User: The target is the putative catalytic core domain of a MazG NTP pyrophosphohydrolase from Pseudomonadota.

Target: MKDYQHRVEEWLVACFPPESWSNKHERVHRFLEESLELAQAHGCSKEDAITLVSYVYGRPTGQPDAETGGVLVTLAALCSATEVDLAGAGERELAKNWARIDAIRQKQASKPPGSPLPE

Starting minibinder: QNRLSKYSRERQEKMLRRVGNFLEYAEEYIEEIAKAAPESRASFEESYADKKELYAELQEALQ

Backbone model:
Amino acid sequence: MKDYQHRVEEWLVACFPPESWSNKHERVHRFLEESLELAQAHGCSKEDAITLVSYVYGRPTGQPDAETGGVLVTLAALCSATEVDLAGAGERELAKNWARIDAIRQKQASKPPGSPLPE
Amino acid sequence: QNRLSKYSRERQEKMLRRVGNFLEYAEEYIEEIAKAAPESRASFEESYADKKELYAELQEALQ
Repeated sequence: MKDYQHRVEEWLVACFPPESWSNKHERVHRFLEESLELAQAHGCSKEDAITLVSYVYGRPTGQPDAETGGVLVTLAALCSATEVDLAGAGERELAKNWARIDAIRQKQASKPPGSPLPE
Repeated sequence: QNRLSKYSRERQEKMLRRVGNFLEYAEEYIEEIAKAAPESRASFEESYADKKELYAELQEALQ
């Protein structure tokens, strides 16, 4: 069973209380932040990113399952085009995240009880 | 039980499975995880203890 998604879930459970590990807004915000950082690393300008935000929000909202598939396919295509080993990058990042568990848990303990990070 | 009362039974069952999976993973690989993050070993062990307690709370809530 130890697929990557389940292994990430185990790290989430280790680092966060139940009201945080399943907080949709927190997961979405972190995903968007990392996506923008990846785009920036490949030279996407702030102006192009802002233009894309306007384009996306000017269209009807898609379905989460279909959009998840699109994110996976386009990430893999970007990795192929830029010669990044997608699986290897993911393994190294998960290992780094495990190494950060103390810092993450300390930061989580300083938040108001039961309060998720910003919406 | 109070921290869990706001969650539906279905949500509590999913939480039980997720916490159980984490506990099982940790038991299988605890030494390898500690090798990867030796200075965080104490925090990992504290997390493990916290999640064992949560698991027991979920079991009781679902009876």

Expert: All structures and outcomes here are computed predictions, judged at the binding interface rather than measured.

User: The first step changes binder Arg18 to Leu and Val19 to Glu. Arg18 forms a salt bridge with target Glu9, and Val19 rests against target Trp21. Could you check whether this gives the target a stronger partner?

Expert: No, a weaker one is predicted, with no reliable placement on the target. Losing the salt bridge or putting a charge beside that aromatic ring could be responsible. The starting design remains the parent, the best so far.

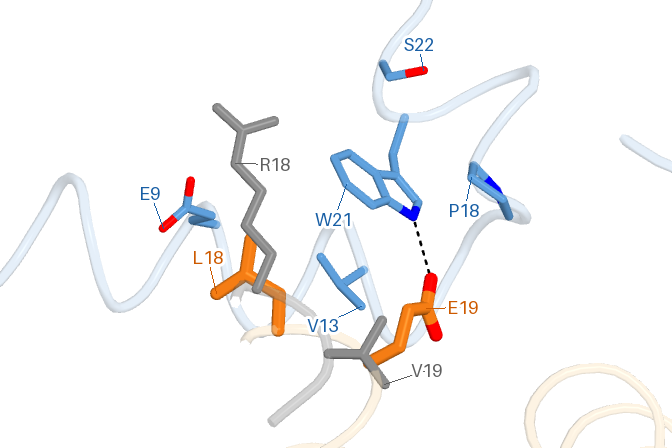
Binder Arg18 to Leu and Val19 to Glu near target Glu9 and Trp21, with old side chains gray, new ones orange and target residues blue. Dashes in these pictures mark polar contacts in a single prediction; the discussion ignores those that don't recur across predictions.

User: Binder Ser43 contacts target Asp102 and Arg105, while binder Lys51 hydrogen-bonds to the target backbone at Val13 and Phe16. Does changing Ser43 to Ala and Lys51 to Tyr make a better binder?

Expert: No, a worse one in the prediction, and its docking is uncertain. Disrupted hydrogen bonds at either position may explain it.

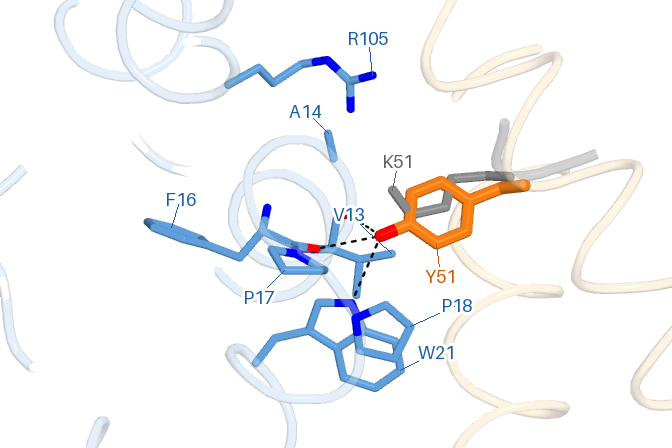
Binder Lys51 to Tyr near target Val13, Phe16 and Trp21.

User: Binder Glu46 grazes target Arg105. Binder Ser47 lies against it and hydrogen-bonds to target Ala14's backbone. Judge Glu46 to Ala with Ser47 to Met: does binding drop?

Expert: Yes, predicted binding drops, and no dependable arrangement emerges. Methionine lacks serine's hydroxyl and may be too long to fit there.

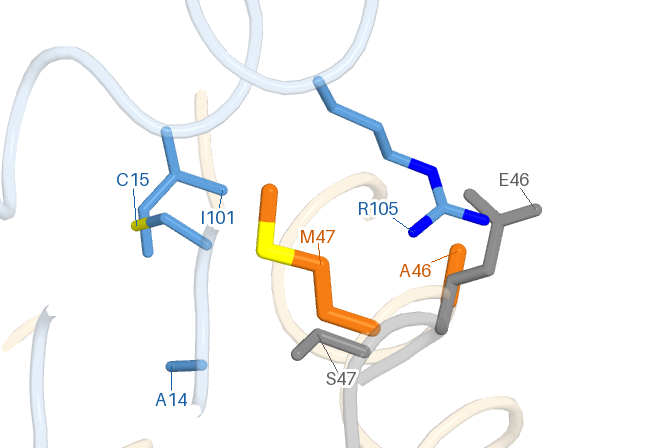
Binder Glu46 to Ala and Ser47 to Met near target Ala14 and Arg105.

User: Do binder Val19 to Ala and Ser43 to Asp strengthen the hold? The valine touches target Trp21, the serine target Asp102 and Arg105.

Expert: No, modelled binding gets weaker, without a clear bound position. The new aspartate may repel target Asp102, and alanine offers less surface for packing.

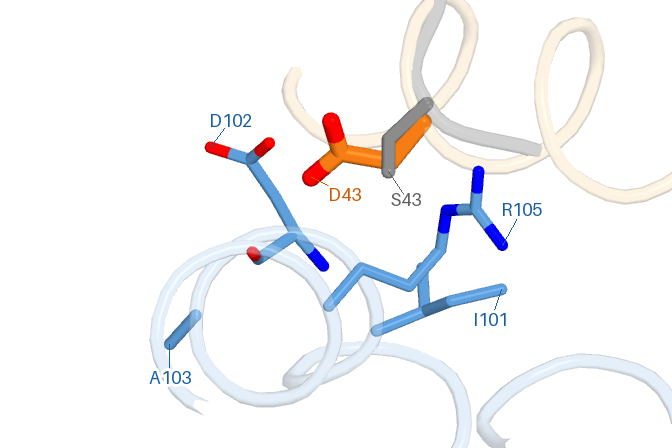
Binder Ser43 to Asp, laid onto the parent's pose, near target Asp102 and Arg105.

User: Binder Ala37 touches target Ala99 from a loop, and binder Ser47 meets target Ala14 and Arg105. Would Ala37 to Asp with Ser47 to Leu give a stronger partner than the parent?

Expert: No, a weaker one is expected, and its contacts are unreliable. Leucine may crowd the site where serine bonded, though the aspartate could also contribute.

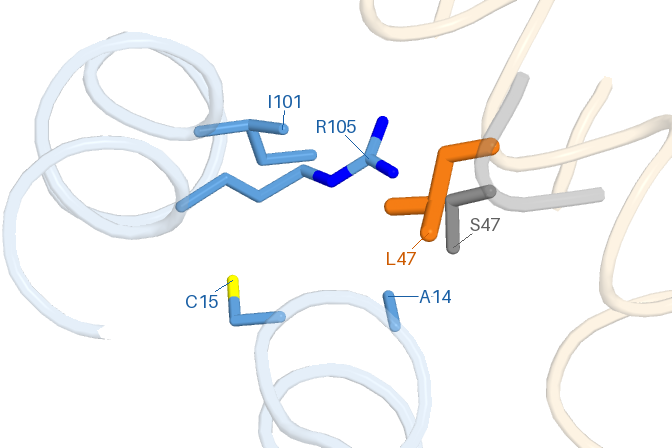
Binder Ser47 to Leu near target Ala14 and Arg105.

User: Binder Val19 meets target Trp21, and binder Phe22 covers target Val13 and Ala14. Do Val19 to Leu and Phe22 to Ala improve the binder?

Expert: No, it is predicted to be worse and finds no convincing fit. Removing the ring probably leaves that nonpolar patch uncovered, but the two changes cannot be separated.

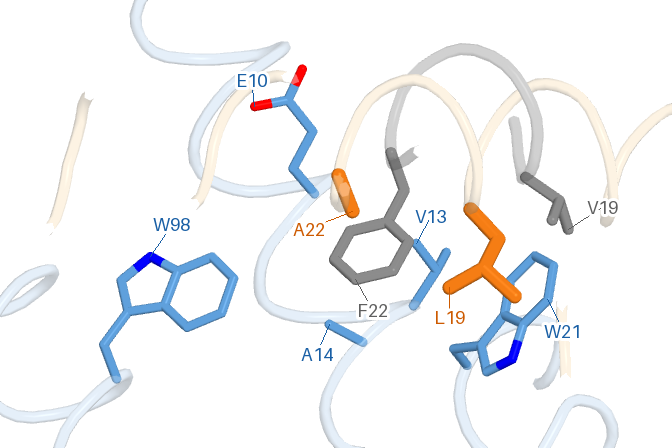
Binder Val19 to Leu and Phe22 to Ala near target Val13, Ala14 and Trp21.

User: Judge binder Arg18 to Leu alone, replacing the salt-bridge partner of target Glu9. Does binding drop?

Expert: No, predicted binding holds steady, and the parent stays. Leucine lies against target Glu9 and Trp21, perhaps offsetting the lost bridge. This points to Val19 to Glu, alone or in combination, as the first step's problem.

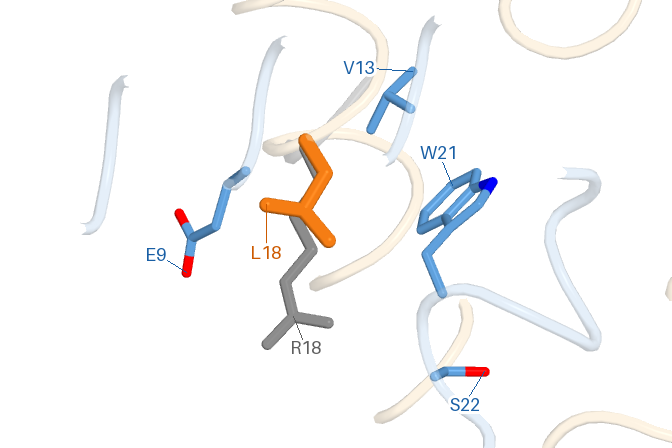
Binder Arg18 to Leu near target Glu9 and Trp21.

User: Binder Met15, in the first helix, rests on target Pro18. Does Met15 to Trp strengthen the hold?

Expert: Yes, it greatly strengthens predicted binding and joins the parent. Tryptophan spans target Pro18, Glu19, Trp21 and Ser22, hydrogen-bonding to Ser22. Its broad ring likely covers surface that methionine cannot. Binder Tyr7 and the backbone of binder Phe22 also gain hydrogen bonds to target Glu19 and Glu10, respectively, while binder Val19 eases off target Trp21.

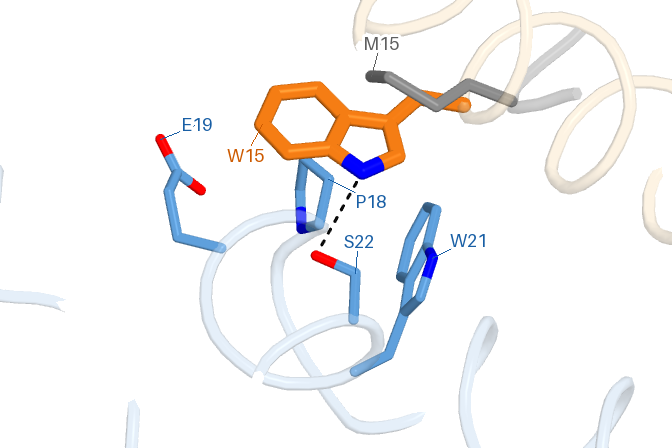
Binder Met15 to Trp near target Pro18, Glu19, Trp21 and Ser22.

User: Binder Glu32 only brushes target Trp98, and binder Asp50 forms a salt bridge with target Arg105. Could you check whether Glu32 to Ser with Asp50 to Tyr gives a stronger partner?

Expert: No, a far weaker one is predicted, with no trustworthy placement. Tyrosine cannot replace the negative charge facing target Arg105, a plausible cause, though it is not tested alone.

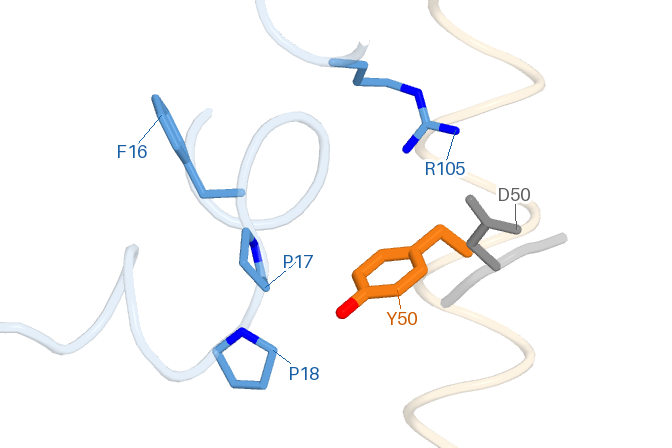
Binder Asp50 to Tyr, laid onto the parent's pose, near target Pro18 and Arg105.

User: In the binder's second helix, Ser40 hydrogen-bonds to target Ala99's backbone and Phe44 touches target Trp98. Do Ser40 to Ala and Phe44 to Ile make a better binder?

Expert: Yes, in the prediction they do, and both carry forward. Alanine sits against target Ala99, while isoleucine reaches target Trp98 and Ile101. Together they may fit this nonpolar patch well enough to outweigh the lost hydrogen bond.

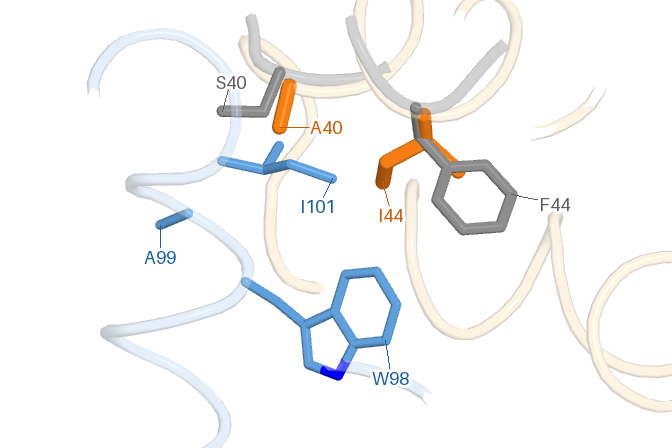
Binder Ser40 to Ala and Phe44 to Ile near target Trp98, Ala99 and Ile101.

User: Binder Val19 now only skims target Val13 and Trp21, and binder Ala37 touches target Ala99. Judge Val19 to Tyr with Ala37 to Leu: does binding drop?

Expert: Yes, computed binding drops sharply. Tyrosine contacts target Val13 and Pro18 and hydrogen-bonds to Trp21, while leucine adds target Trp98. However, binder Arg3 and Tyr7 lose their polar bonds to target Glu19, and binder Phe22 leaves target Ala14. The added bulk may shift the binder out of position.

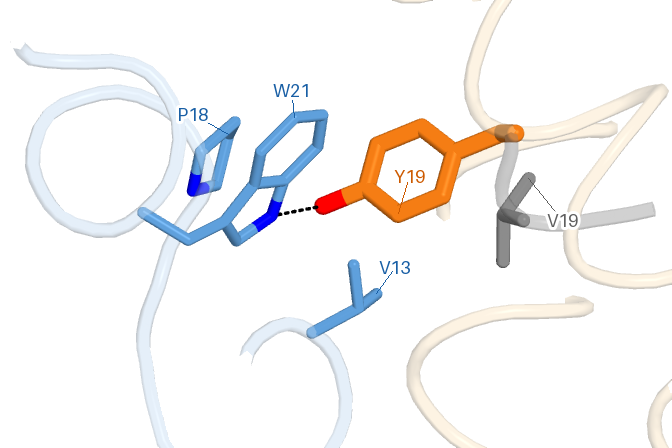
Binder Val19 to Tyr near target Val13, Pro18 and Trp21.

User: Binder Ala40 touches target Ala99, and binder Ser47 bonds to target Ala14's backbone. Do Ala40 to Ser and Ser47 to Thr strengthen the hold?

Expert: No, predicted binding gets much weaker. Threonine still touches target Ala14 but hydrogen-bonds to target Arg105 instead. Binder Ser40 makes no lasting contact, and binder Ile44 loses target Trp98 and Ile101. Either change might unseat the second helix.

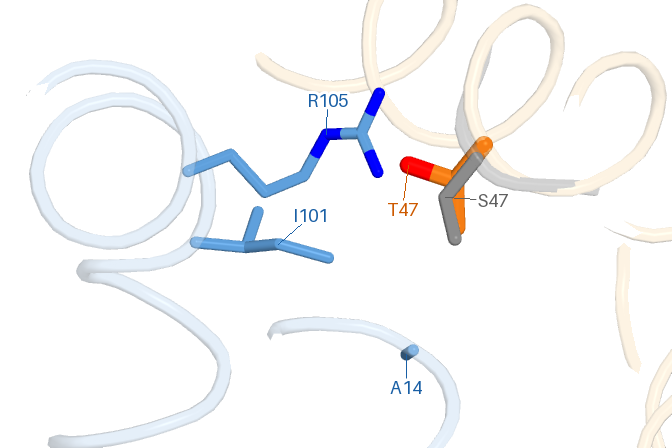
Binder Ser47 to Thr near target Ala14, Ile101 and Arg105.

User: Binder Ile33 touches target Trp98, and binder Lys51 bonds to the target backbone at Val13 and Phe16. Would Ile33 to Leu with Lys51 to Tyr give a stronger partner?

Expert: No, a much weaker one is expected. Those contacts survive, and tyrosine adds a hydrogen bond to target Trp21. Yet binder Arg3, Trp15 and Phe22 lose interactions with target Glu19, Ser22 and Glu10, respectively. These losses may matter, but the contacts do not clearly explain so large a fall.

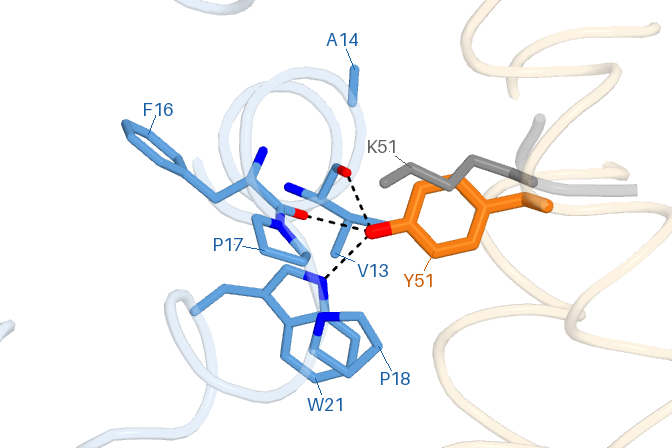
Binder Lys51 to Tyr near target Val13, Phe16, Pro18 and Trp21.

User: Binder Leu4 has no consistent target contact, while binder Arg18 pairs with target Glu9 and touches target Val13 and Trp21. Do Leu4 to Phe and Arg18 to His make a better binder?

Expert: No, it is predicted to be about the same, so neither is kept. Phenylalanine reaches target Pro18, and histidine touches target Glu9 and Trp21. The added packing may balance the loss of salt bridges to target Glu9 and Glu19.

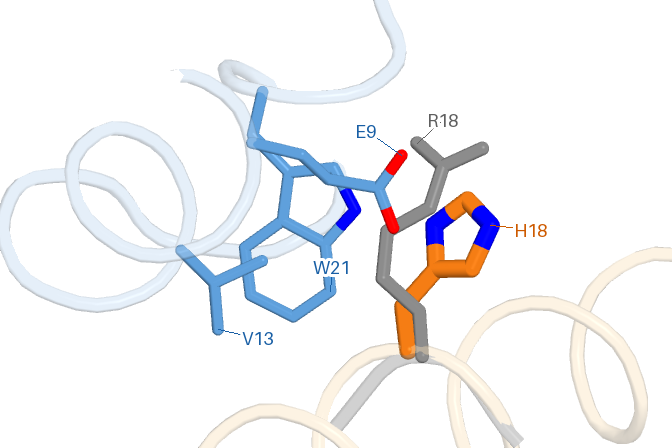
Binder Arg18 to His near target Glu9, Val13 and Trp21.

User: Binder Tyr25 lies against target Glu10. Judge Tyr25 to Arg: does binding drop?

Expert: Yes, modelled binding drops despite a new salt bridge to target Glu10. Binder Trp15 loses its hydrogen bond to target Ser22, and binder Lys51 loses contacts with target Ala14 and Phe16. The ring may support the overall fit better than a flexible charged chain.

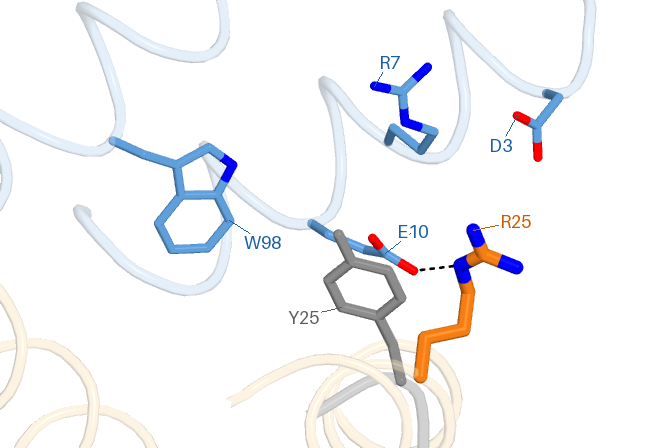
Binder Tyr25 to Arg near target Arg7 and Glu10.

User: Binder Ala37 touches target Ala99, and binder Asp50 pairs with target Arg105. Do Ala37 to Ser and Asp50 to Glu strengthen the hold?

Expert: Yes, they strengthen predicted binding, and both are kept. Serine makes no stable contact, but binder Ala36 takes over at target Ala99. Glutamate keeps the salt bridge, and its longer reach may let the helices settle differently. Binder Val19 regains target Trp21, and binder Ser43 trades a hydrogen bond to target Asp102 for a backbone one to Arg105, though binder Lys51 loses some contacts. Neither change can take sole credit.

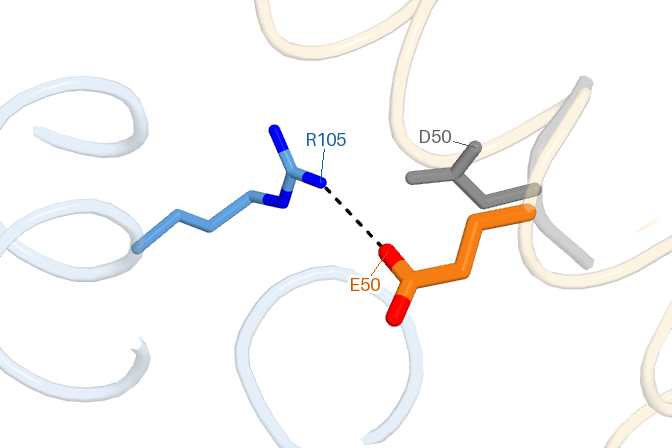
Binder Asp50 to Glu near target Arg105.

User: Which design is best overall?

Expert: The binder carrying Met15 to Trp, Ala37 to Ser, Ser40 to Ala, Phe44 to Ile and Asp50 to Glu. It has a confidently modelled interface and is predicted to bind far better than the start.

Its sequence: QNRLSKYSRERQEKWLRRVGNFLEYAEEYIEEIAKASPEARASIEESYAEKKELYAELQEALQ

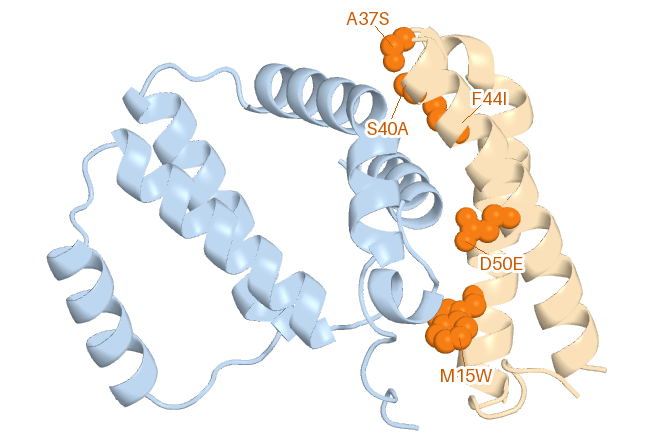
The final complex, with the target pale blue, the binder pale orange and changed side chains as orange spheres.

User: What does this target want from a binder?

Expert: On the binder's first helix, the predictions most clearly favor tryptophan at 15, over target Pro18, Glu19, Trp21 and Ser22. They also favor keeping aromatic rings at binder 22 and 25, along target Glu10, Val13 and Ala14, and a modest valine at binder 19. Binder position 18 tolerates losing its charge.

On the second helix, the evidence comes from paired changes. It favors compact nonpolar residues at binder 40 and 44 against target Trp98, Ala99 and Ile101, and an acid at binder 50 facing target Arg105. It also favors retaining the hydrogen-bonding binder residues Ser43, Ser47 and Lys51.

In the binder, the predictions argue against charge or bulk at 19, arginine at 25, larger residues at 47, and tyrosine at 50 or 51. They favor preserving the fit across both helices over adding a local contact at its expense.